Designing an antibody Fv against EsaB

The antibody in this study covers a mixed surface on EsaB, a type VII secretion system accessory factor from Staphylococcus aureus. On one side lie a helix, whose hydrophobic residues sit among polar and charged ones, and the loop that follows it. Beside them are a hydrophobic strand and loop, then the polar N-terminal segment.

The target sequence is: MNQHVKVTFDFTNYNYGTYDLAVPAYLPIKNLIALVLDSLDISIFDVNTQIKVMTKGQLLVENDRLIDYQIADGDILKLL

The starting Fv is: VH: QITLKESGPTLVKPTQTLTLTCTFSGFSNSLSQMFISWIRQPPGKALEWLASILGEDYKNYNPSLKSRLTVTKDTSKNQVVLTMTNMDPVDTATYYCARTKLLVFRYWGQGTLVTVSS VL: DIQMTQSPSSLSTSVGDRVTITCRASQDISDWLAWYQQKPGKAPKLLIYDADVLHSGVASRFSGSGSGTDFTFTISSLQPEDVATYFCQQNDHQPYTFGQGTKLEIK

Co-folded model of the target and the binder:
Amino acid sequence: MNQHVKVTFDFTNYNYGTYDLAVPAYLPIKNLIALVLDSLDISIFDVNTQIKVMTKGQLLVENDRLIDYQIADGDILKLL
Amino acid sequence: QITLKESGPTLVKPTQTLTLTCTFSGFSNSLSQMFISWIRQPPGKALEWLASILGEDYKNYNPSLKSRLTVTKDTSKNQVVLTMTNMDPVDTATYYCARTKLLVFRYWGQGTLVTVSS
Amino acid sequence: DIQMTQSPSSLSTSVGDRVTITCRASQDISDWLAWYQQKPGKAPKLLIYDADVLHSGVASRFSGSGSGTDFTFTISSLQPEDVATYFCQQNDHQPYTFGQGTKLEIK
């Protein structure tokens, strides 16, 4: 089983865009957010560690992992 | 912009503990957001991933070496520190720190050769 | 652990020749494979990631292909500055692992 998933990150709540990325599914959300922001050269102070899976209506928080929530290629992850 | 430099002893004796520091210079978003890895290369041999740290609390280690490795981050000093216990001559290698972006090692330090001998 | 088997171990060819290096993963890594160039005494330099994506600032004569277990790195026309050792690396599965390298020389 692949440990990566191809998803869209939506940072529009923070006046950034949407980004299609292949990311590790095994990281806690807090670490996944940090990895993605660093990879995009985006700096957000006091970042909220909550992600809504727009395509499934699920909320993922700090220590949740994508691999535990059946996140699939094409899902959209919005930083709240 | 951000550059990485490894520092620490170049000669250690068997059984001693190696401590290496990776120092970042230039402006950066935040060391706390950066994914930093340690990789080593024995002379004439393949690279070997040792450890990675993301944030202050997400740490991963090569399972074959996990009991000997500790990685920490000191954001106030712009440093990442690797500690490797019980050094042996087979651990003689060039040690690199690298910044991971998009899950690949995009930016590397110059490396520091550590020789382990009596 | 995923073993990365690289071939050939060394290669000597002429300026202008096409160079092909292969890398095989011991299990499916999708397209999570990178290629690095390393010159003596220097750190590796990233050339290609995601099997076929050229890193920014890398010359267009370098390319990669493959998915799953079998990957190919190509230099379309060898230049003198391409003398180096080339490594593949998988980042699908920890521990991240590297091929043992291909030493490329000019005749």

All structures and binding effects described here are predicted by computation, and none has been measured. Antibody residues carry the prefix H: or L: for the heavy or light chain, target residues have no prefix, and numbering runs sequentially along each chain. Each candidate is made from the template, the best design so far.

At the start, the heavy chain lays H:F35 against L35, H:Y58 over Y26, L27, P28 and N31, and H:L103 against H4, V23 and P24. Salt bridges join H:D57 to K30, H:R99 to D38 and H:K101 to D41. The light chain meets Q3, H4, K6, A22 and Y26.

Candidate 1 combines L:H93→Q and L:Y96→V in CDR-L3 and is predicted to be neutral. The glutamine keeps the histidine's contact with Q3 and adds a hydrogen bond to the M1 backbone. The valine gives up the tyrosine's hydrogen bond to Y26, and L:D31 loses its salt bridge with K6. Gains and losses may cancel, and the template stays.

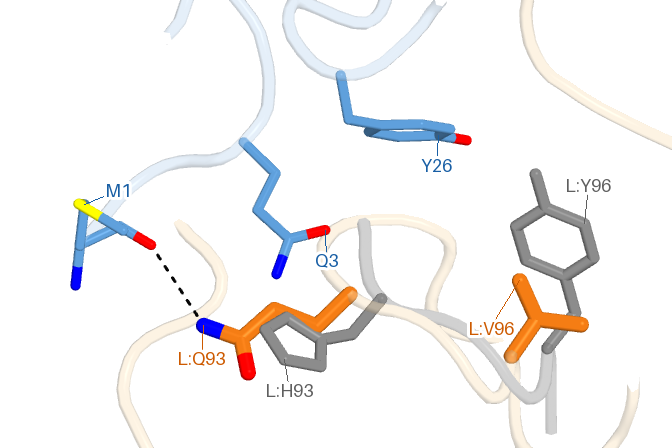
L:H93→Q and L:Y96→V near M1, Q3 and Y26, with old side chains gray, new ones orange and target residues blue. In every panel, a dashed line is a polar contact in that particular model; a bond that most other predictions lack is treated as absent in the text.

Candidate 2, with H:Q33→Y and H:L54→T, comes out behind in the prediction. In the template, H:Q33 of CDR-H1 only grazes A34, L37, D38 and I42, while H:L54 of CDR-H2 rests against N31. The candidate cannot be placed reliably on the target, so its contacts cannot show which change is responsible.

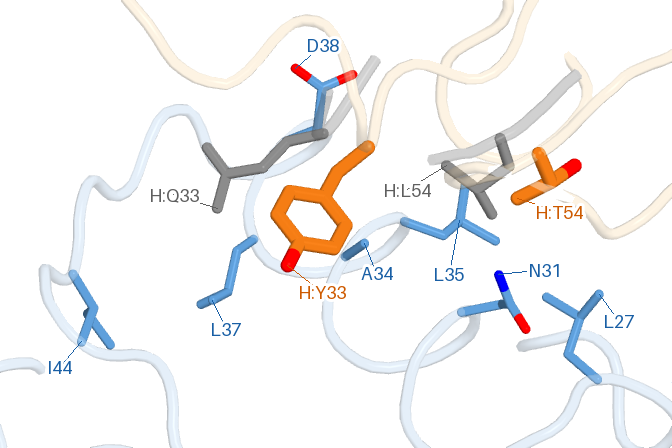
H:Q33→Y and H:L54→T with target residues including N31, A34, L37 and D38.

Candidate 3 pairs H:Q33→R with L:W32→V and gives a large predicted gain. Where glutamine made glancing contact, arginine lies along A34 and hydrogen-bonds to the I44 backbone. Its long aliphatic stem and polar tip appear well suited to reaching from helix to loop. In CDR-L1, valine keeps the tryptophan's contact with H4 but leaves A22, which H:L103 now covers. The credit cannot be divided, and both changes enter the template.

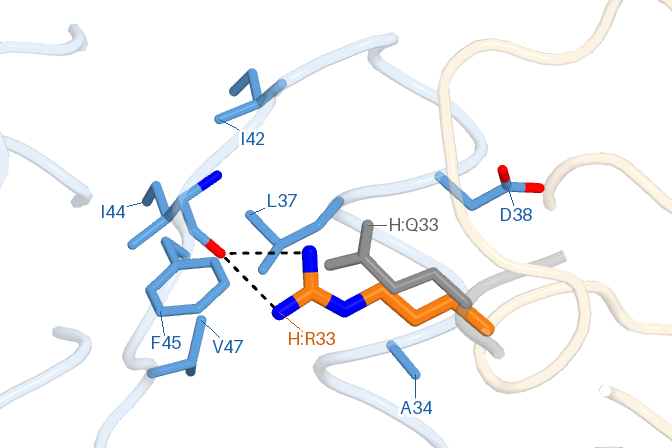
H:Q33→R among target residues including A34, D38, I42 and I44.

Candidate 4 makes the single change H:L54→Y, which is predicted to weaken binding greatly. The leucine fits against L27 and N31, whereas the tyrosine variant has no dependable binding position. A rigid aromatic ring may be too large for this space. The leucine stays.

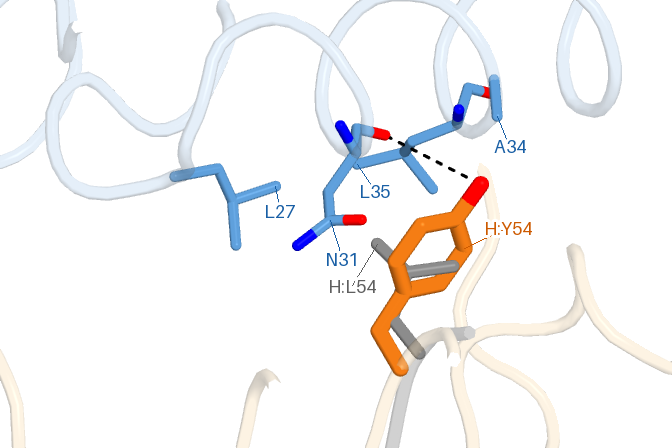
H:L54→Y beside L27, N31, A34 and L35.

Candidate 5 carries L:Y96→F and is predicted to be beneficial. Removing the hydroxyl removes the hydrogen bond to Y26, leaving a ring that only brushes it, and L:Q94 loses its own bond to Y26. Lost bonds do not explain a gain, although a partly buried hydroxyl can cost more in desolvation than its bond repays. L:F96 is carried forward.

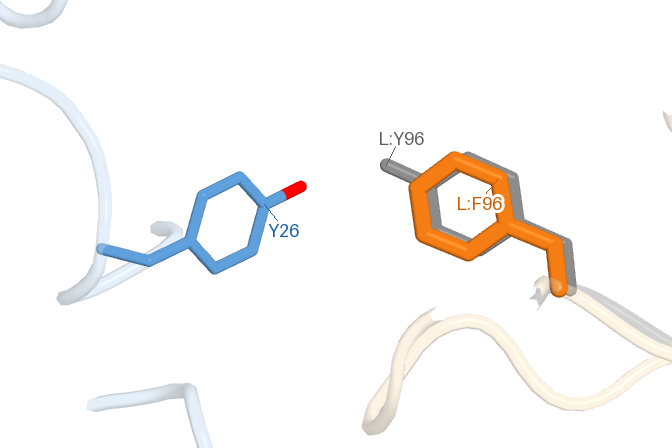
L:Y96→F next to Y26.

Candidate 6 introduces H:G55→Q and L:S30→D and is more likely to bind, by the model. In CDR-H2, glutamine hydrogen-bonds to N31, where glycine had no lasting contact. In CDR-L1, the serine only skimmed N2, H4 and K6. Aspartate sits against H4, hydrogen-bonds to it and forms a salt bridge with K6, a natural match for a histidine and lysine patch. Either change could contribute, and the template takes both.

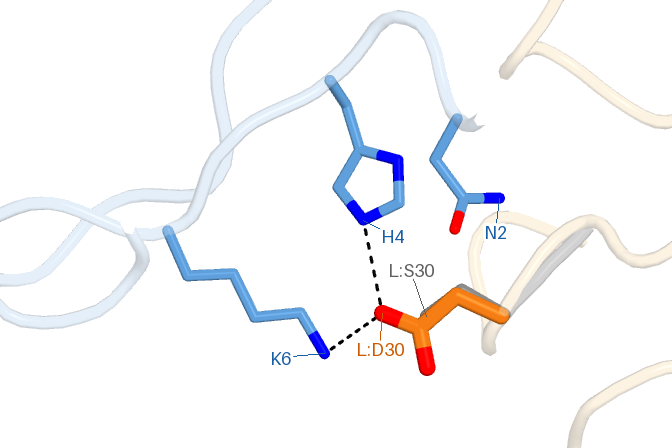
L:S30→D with N2, H4 and K6.

In candidate 7, H:F35→S and L:Q94→E bring a predicted loss. The glutamate keeps the glutamine's contact with Y26 and adds hydrogen bonds to N2 and Y26. The small serine, however, hardly reaches L35, which the phenylalanine covered, and H:R33 loses its hold on A34 and I44. Uncovering a hydrophobic helix residue is a plausible cause, though the pair does not isolate it.

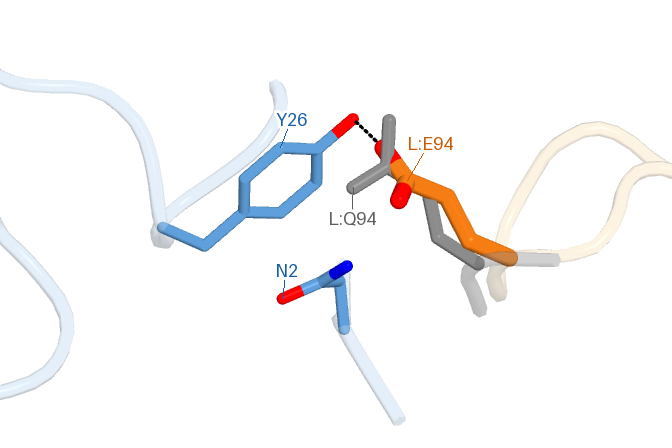
L:Q94→E near N2 and Y26.

Candidate 8 contains H:M34→N and L:Q94→W and falls far behind in the prediction. The methionine has only marginal contact with D38, the glutamine lies against Y26, and no trustworthy complex emerges once they are replaced. Tryptophan may crowd Y26, or asparagine may disturb the support of CDR-H1. Neither is kept.

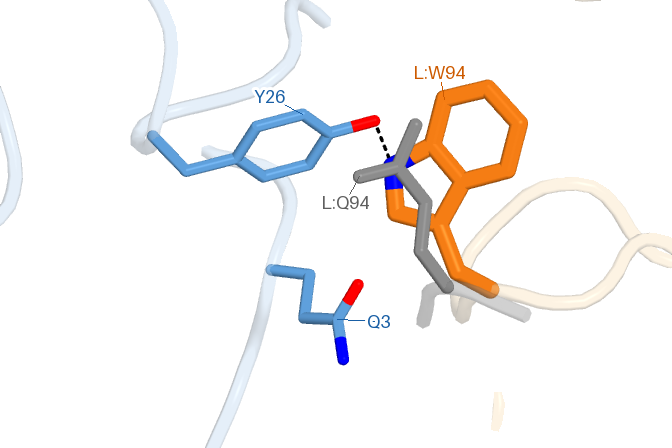
L:Q94→W near Q3 and Y26.

Candidate 9, with L:H93→D and L:Q94→E, shows a slight predicted gain. The aspartate retains contact with Q3 but gives up the histidine's contacts with M1 and N2, while the glutamate stays against Y26. Elsewhere H:L54 picks up L27, H:Q55 reaches A34, and L:D92 shifts its packing from H4 to Q3. Neither new acid forms a salt bridge, so the source of the gain is unclear. Both join the template.

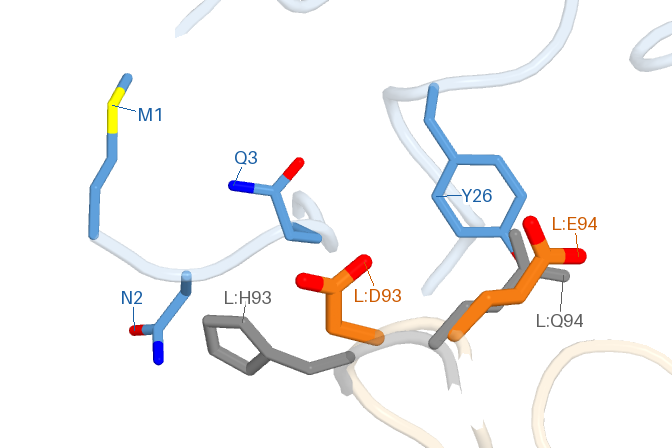
L:H93→D and L:Q94→E with M1, N2, Q3 and Y26.

Candidate 10 combines H:I36→V and H:E56→L and is predicted to be strongly deleterious. Neither position holds a steady contact with the target before or after. Nearby, H:L54 moves from L27 and N31 to A34 and L35, and H:R33 comes off A34. This suggests an indirect effect on how the heavy-chain loops sit on the helix. The template is unchanged.

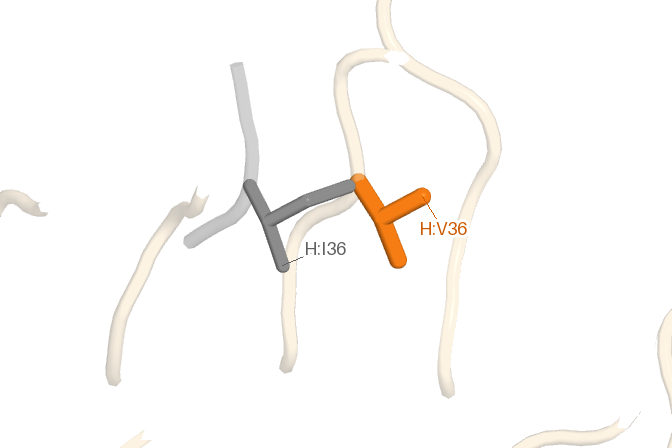
H:I36→V, with no target residue near enough to draw.

Candidate 11 has only L:D30→Y and is much less likely to bind, by the model. Tyrosine lies against H4 and K6 and finds a hydrogen bond to D73, but the aspartate's hydrogen bond to H4 and salt bridge with K6 are gone. Across the interface, H:R33 also loses A34 and I44. This patch appears to favor a compact acid over a larger neutral surface, and L:D30 remains.

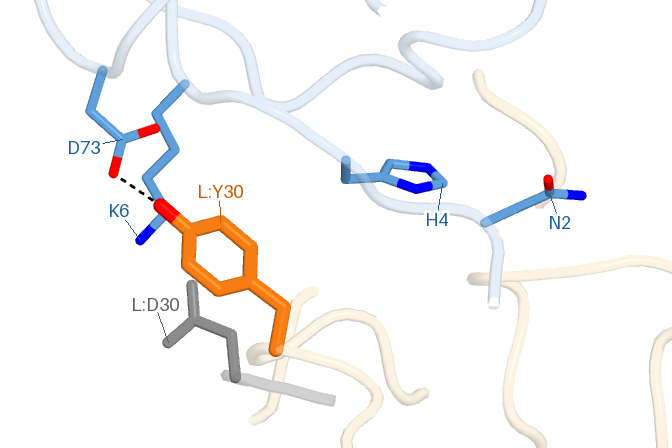
L:D30→Y with N2, H4, K6 and D73.

Candidate 12 joins H:L54→Y to H:E56→L, for a large predicted loss. The antibody shifts on the target, and the tyrosine keeps only a trace of contact with N31, where leucine lay against both L27 and N31. H:L56 now touches K30, but the salt bridge from H:D57 to K30 and the hydrogen bond from H:Q55 to N31 disappear. As in candidate 4, tyrosine seems a poor fit here.

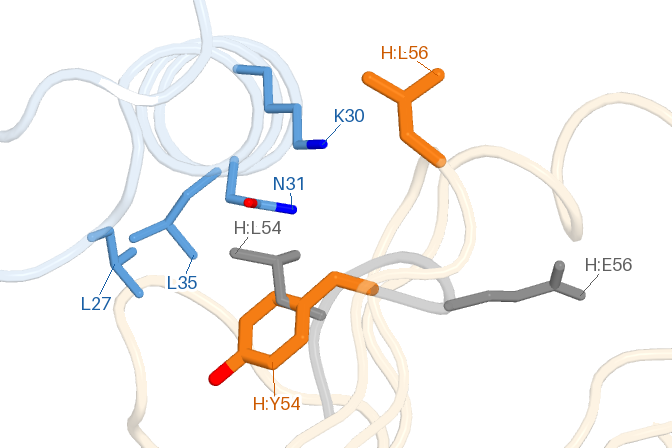
H:L54→Y and H:E56→L beside L27, K30, N31 and L35.

Candidate 13, carrying H:Q55→L and H:L103→Q, is predicted to weaken binding sharply. H:L55 touches K30 and N31, but its side chain cannot replace the hydrogen bond to N31. In CDR-H3, H:Q103 bonds to H4 and Y26 and keeps P24, yet loses the leucine's contacts with A22 and V23. A polar amide is probably a poor cover for that hydrophobic strand, though either change may be at fault.

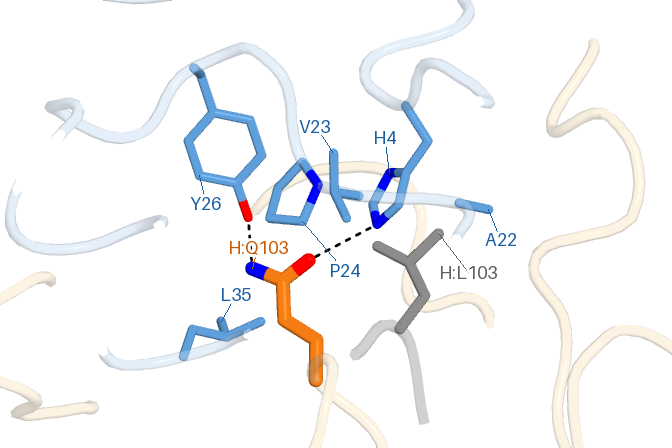
H:L103→Q among H4, A22, V23, P24, Y26 and L35.

Candidate 14 makes H:E56→L alone and comes out far behind in the prediction. Neither side chain holds the target, yet H:R33 loses its bond to I44, H:L54 leaves L27, and H:Q55 loses its bond to N31. The glutamate may help set the shape or charge of CDR-H2, but direct contacts give no explanation. This change could by itself account for candidate 10, so the effect of H:I36→V remains unknown.

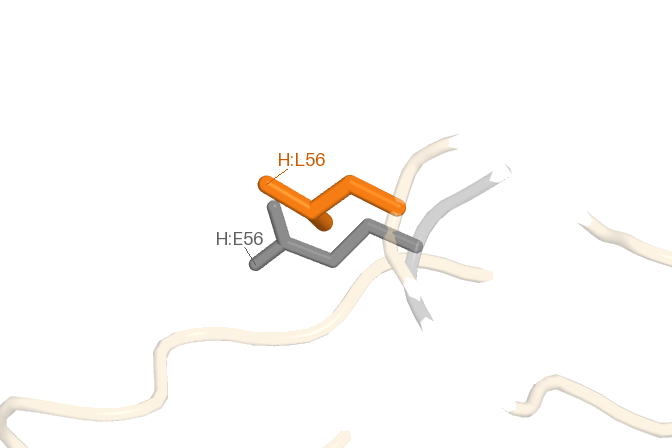
H:E56→L, with no target residue close enough to appear.

Candidate 15 introduces L:N91→Y in CDR-L3, and the predicted loss is large. The asparagine has no persistent contact, whereas the tyrosine's backbone hydrogen-bonds to H4. Meanwhile H:R33 leaves A34, and H:L54 slides from L27 and N31 to A34 and D38. The bulky ring may alter the seating of the whole Fv, at a cost the new bond does not repay.

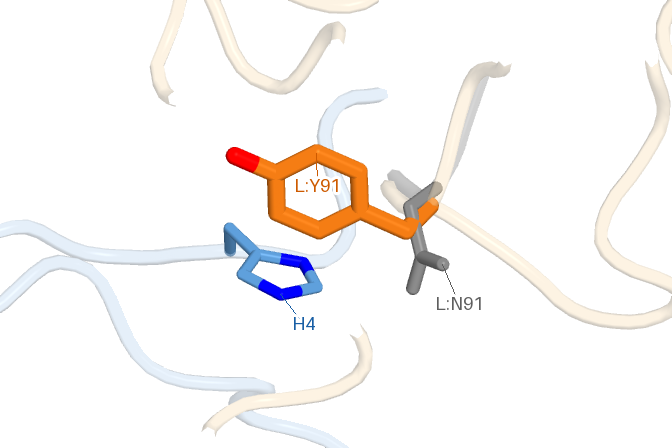
L:N91→Y next to H4.

Candidate 16 pairs H:R33→F with H:K101→E and is predicted to be deleterious. Phenylalanine covers A34, L37 and D38 but cannot make the arginine's bond to the I44 backbone. Glutamate stays against S39, while the charge reversal removes the salt bridge with D41. New hydrogen bonds from H:S28 to D41 and H:N29 to D38 apparently do not make up for removing positive charge near these acids. The template keeps both basic residues.

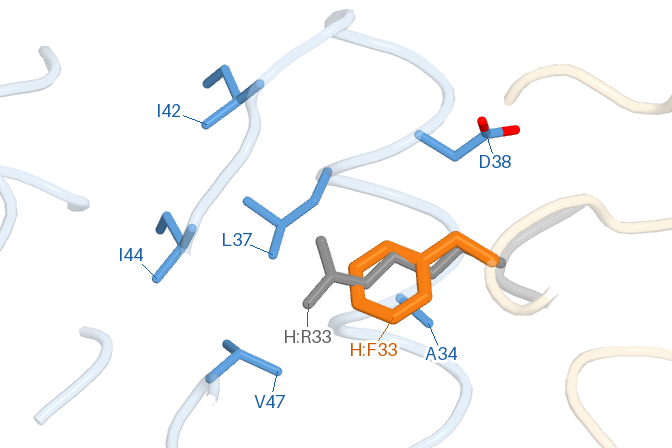
H:R33→F with A34, L37, D38, I42, I44 and V47.

With H:Q55→T and L:D92→L, candidate 17 is far less likely to bind, by the model. In the template, H:Q55 meets N31 and A34, while L:D92 hydrogen-bonds to N2, H4 and the backbone of Q3 and H4. A leucine side chain cannot sustain that network, which makes it the likelier cause. The modelled complex is too uncertain to confirm this.

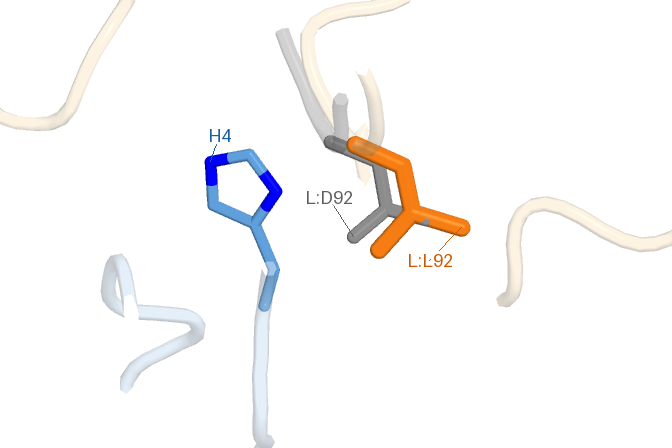
L:D92→L near H4, with the old binder superimposed on the new pose.

Candidate 18 combines H:N29→L and H:Q55→G and comes out about level in the prediction. Neither H:N29 nor its replacement engages the target steadily. Glycine gives up the glutamine's bond to N31 and contact with A34, but the H:L54 backbone now bonds to N31, perhaps in compensation. H:R33 also loses its bond to I44, so neither that bond nor H:Q55 appears indispensable. The template stays.

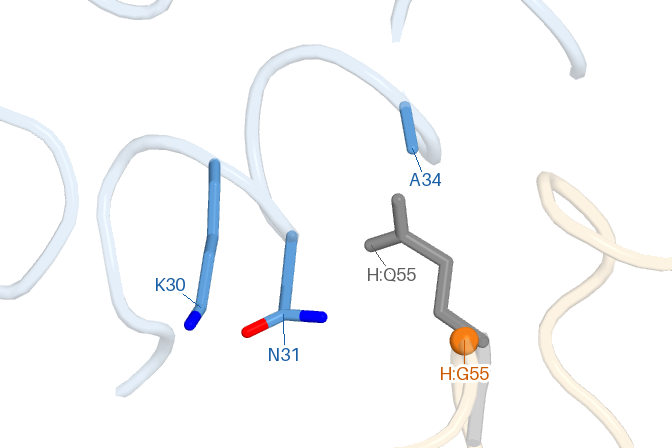
H:Q55→G beside K30, N31 and A34.

The best design overall is candidate 9, which carries H:Q33→R, H:G55→Q, L:S30→D, L:W32→V, L:H93→D, L:Q94→E and L:Y96→F. It shows a large predicted gain over the start, and its interface is modelled with confidence.

Its sequence is: VH: QITLKESGPTLVKPTQTLTLTCTFSGFSNSLSRMFISWIRQPPGKALEWLASILQEDYKNYNPSLKSRLTVTKDTSKNQVVLTMTNMDPVDTATYYCARTKLLVFRYWGQGTLVTVSS VL: DIQMTQSPSSLSTSVGDRVTITCRASQDIDDVLAWYQQKPGKAPKLLIYDADVLHSGVASRFSGSGSGTDFTFTISSLQPEDVATYFCQQNDDEPFTFGQGTKLEIK

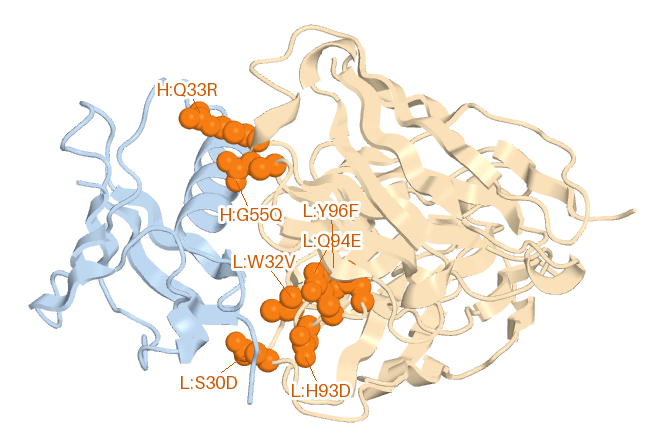
The whole final complex, with the target pale blue, the binder pale orange and side chains that differ from the start as orange spheres.

The predictions favor a binder that matches the charges around this site and covers its hydrophobic middle. Toward the N-terminal segment they favor short acids: L:D30 against H4 and K6, the best-supported choice, with L:D31 beside it and L:D92 bonding along N2 to H4. Along the helix and following loop, the favored design pairs H:D57 with K30, H:R99 with D38 and H:K101 with D41, and stretches H:R33 over A34. Between these regions it keeps hydrophobic side chains, with H:F35 on L35, H:L54 and H:Y58 around L27, and H:L102 and H:L103 along L21 to P24. Several of these preferences rest only on paired changes or modelled contacts.

The predictions also prefer phenylalanine to tyrosine at L:96 and allow some variety at H:55 and L:93. They argue against tyrosine at H:54, L:30 or L:91, and against leucine in place of H:E56, even though H:E56 and L:N91 make no steady target contact in the best design. A new local contact is generally not favored when it comes with the heavy chain slipping from its place on the helix.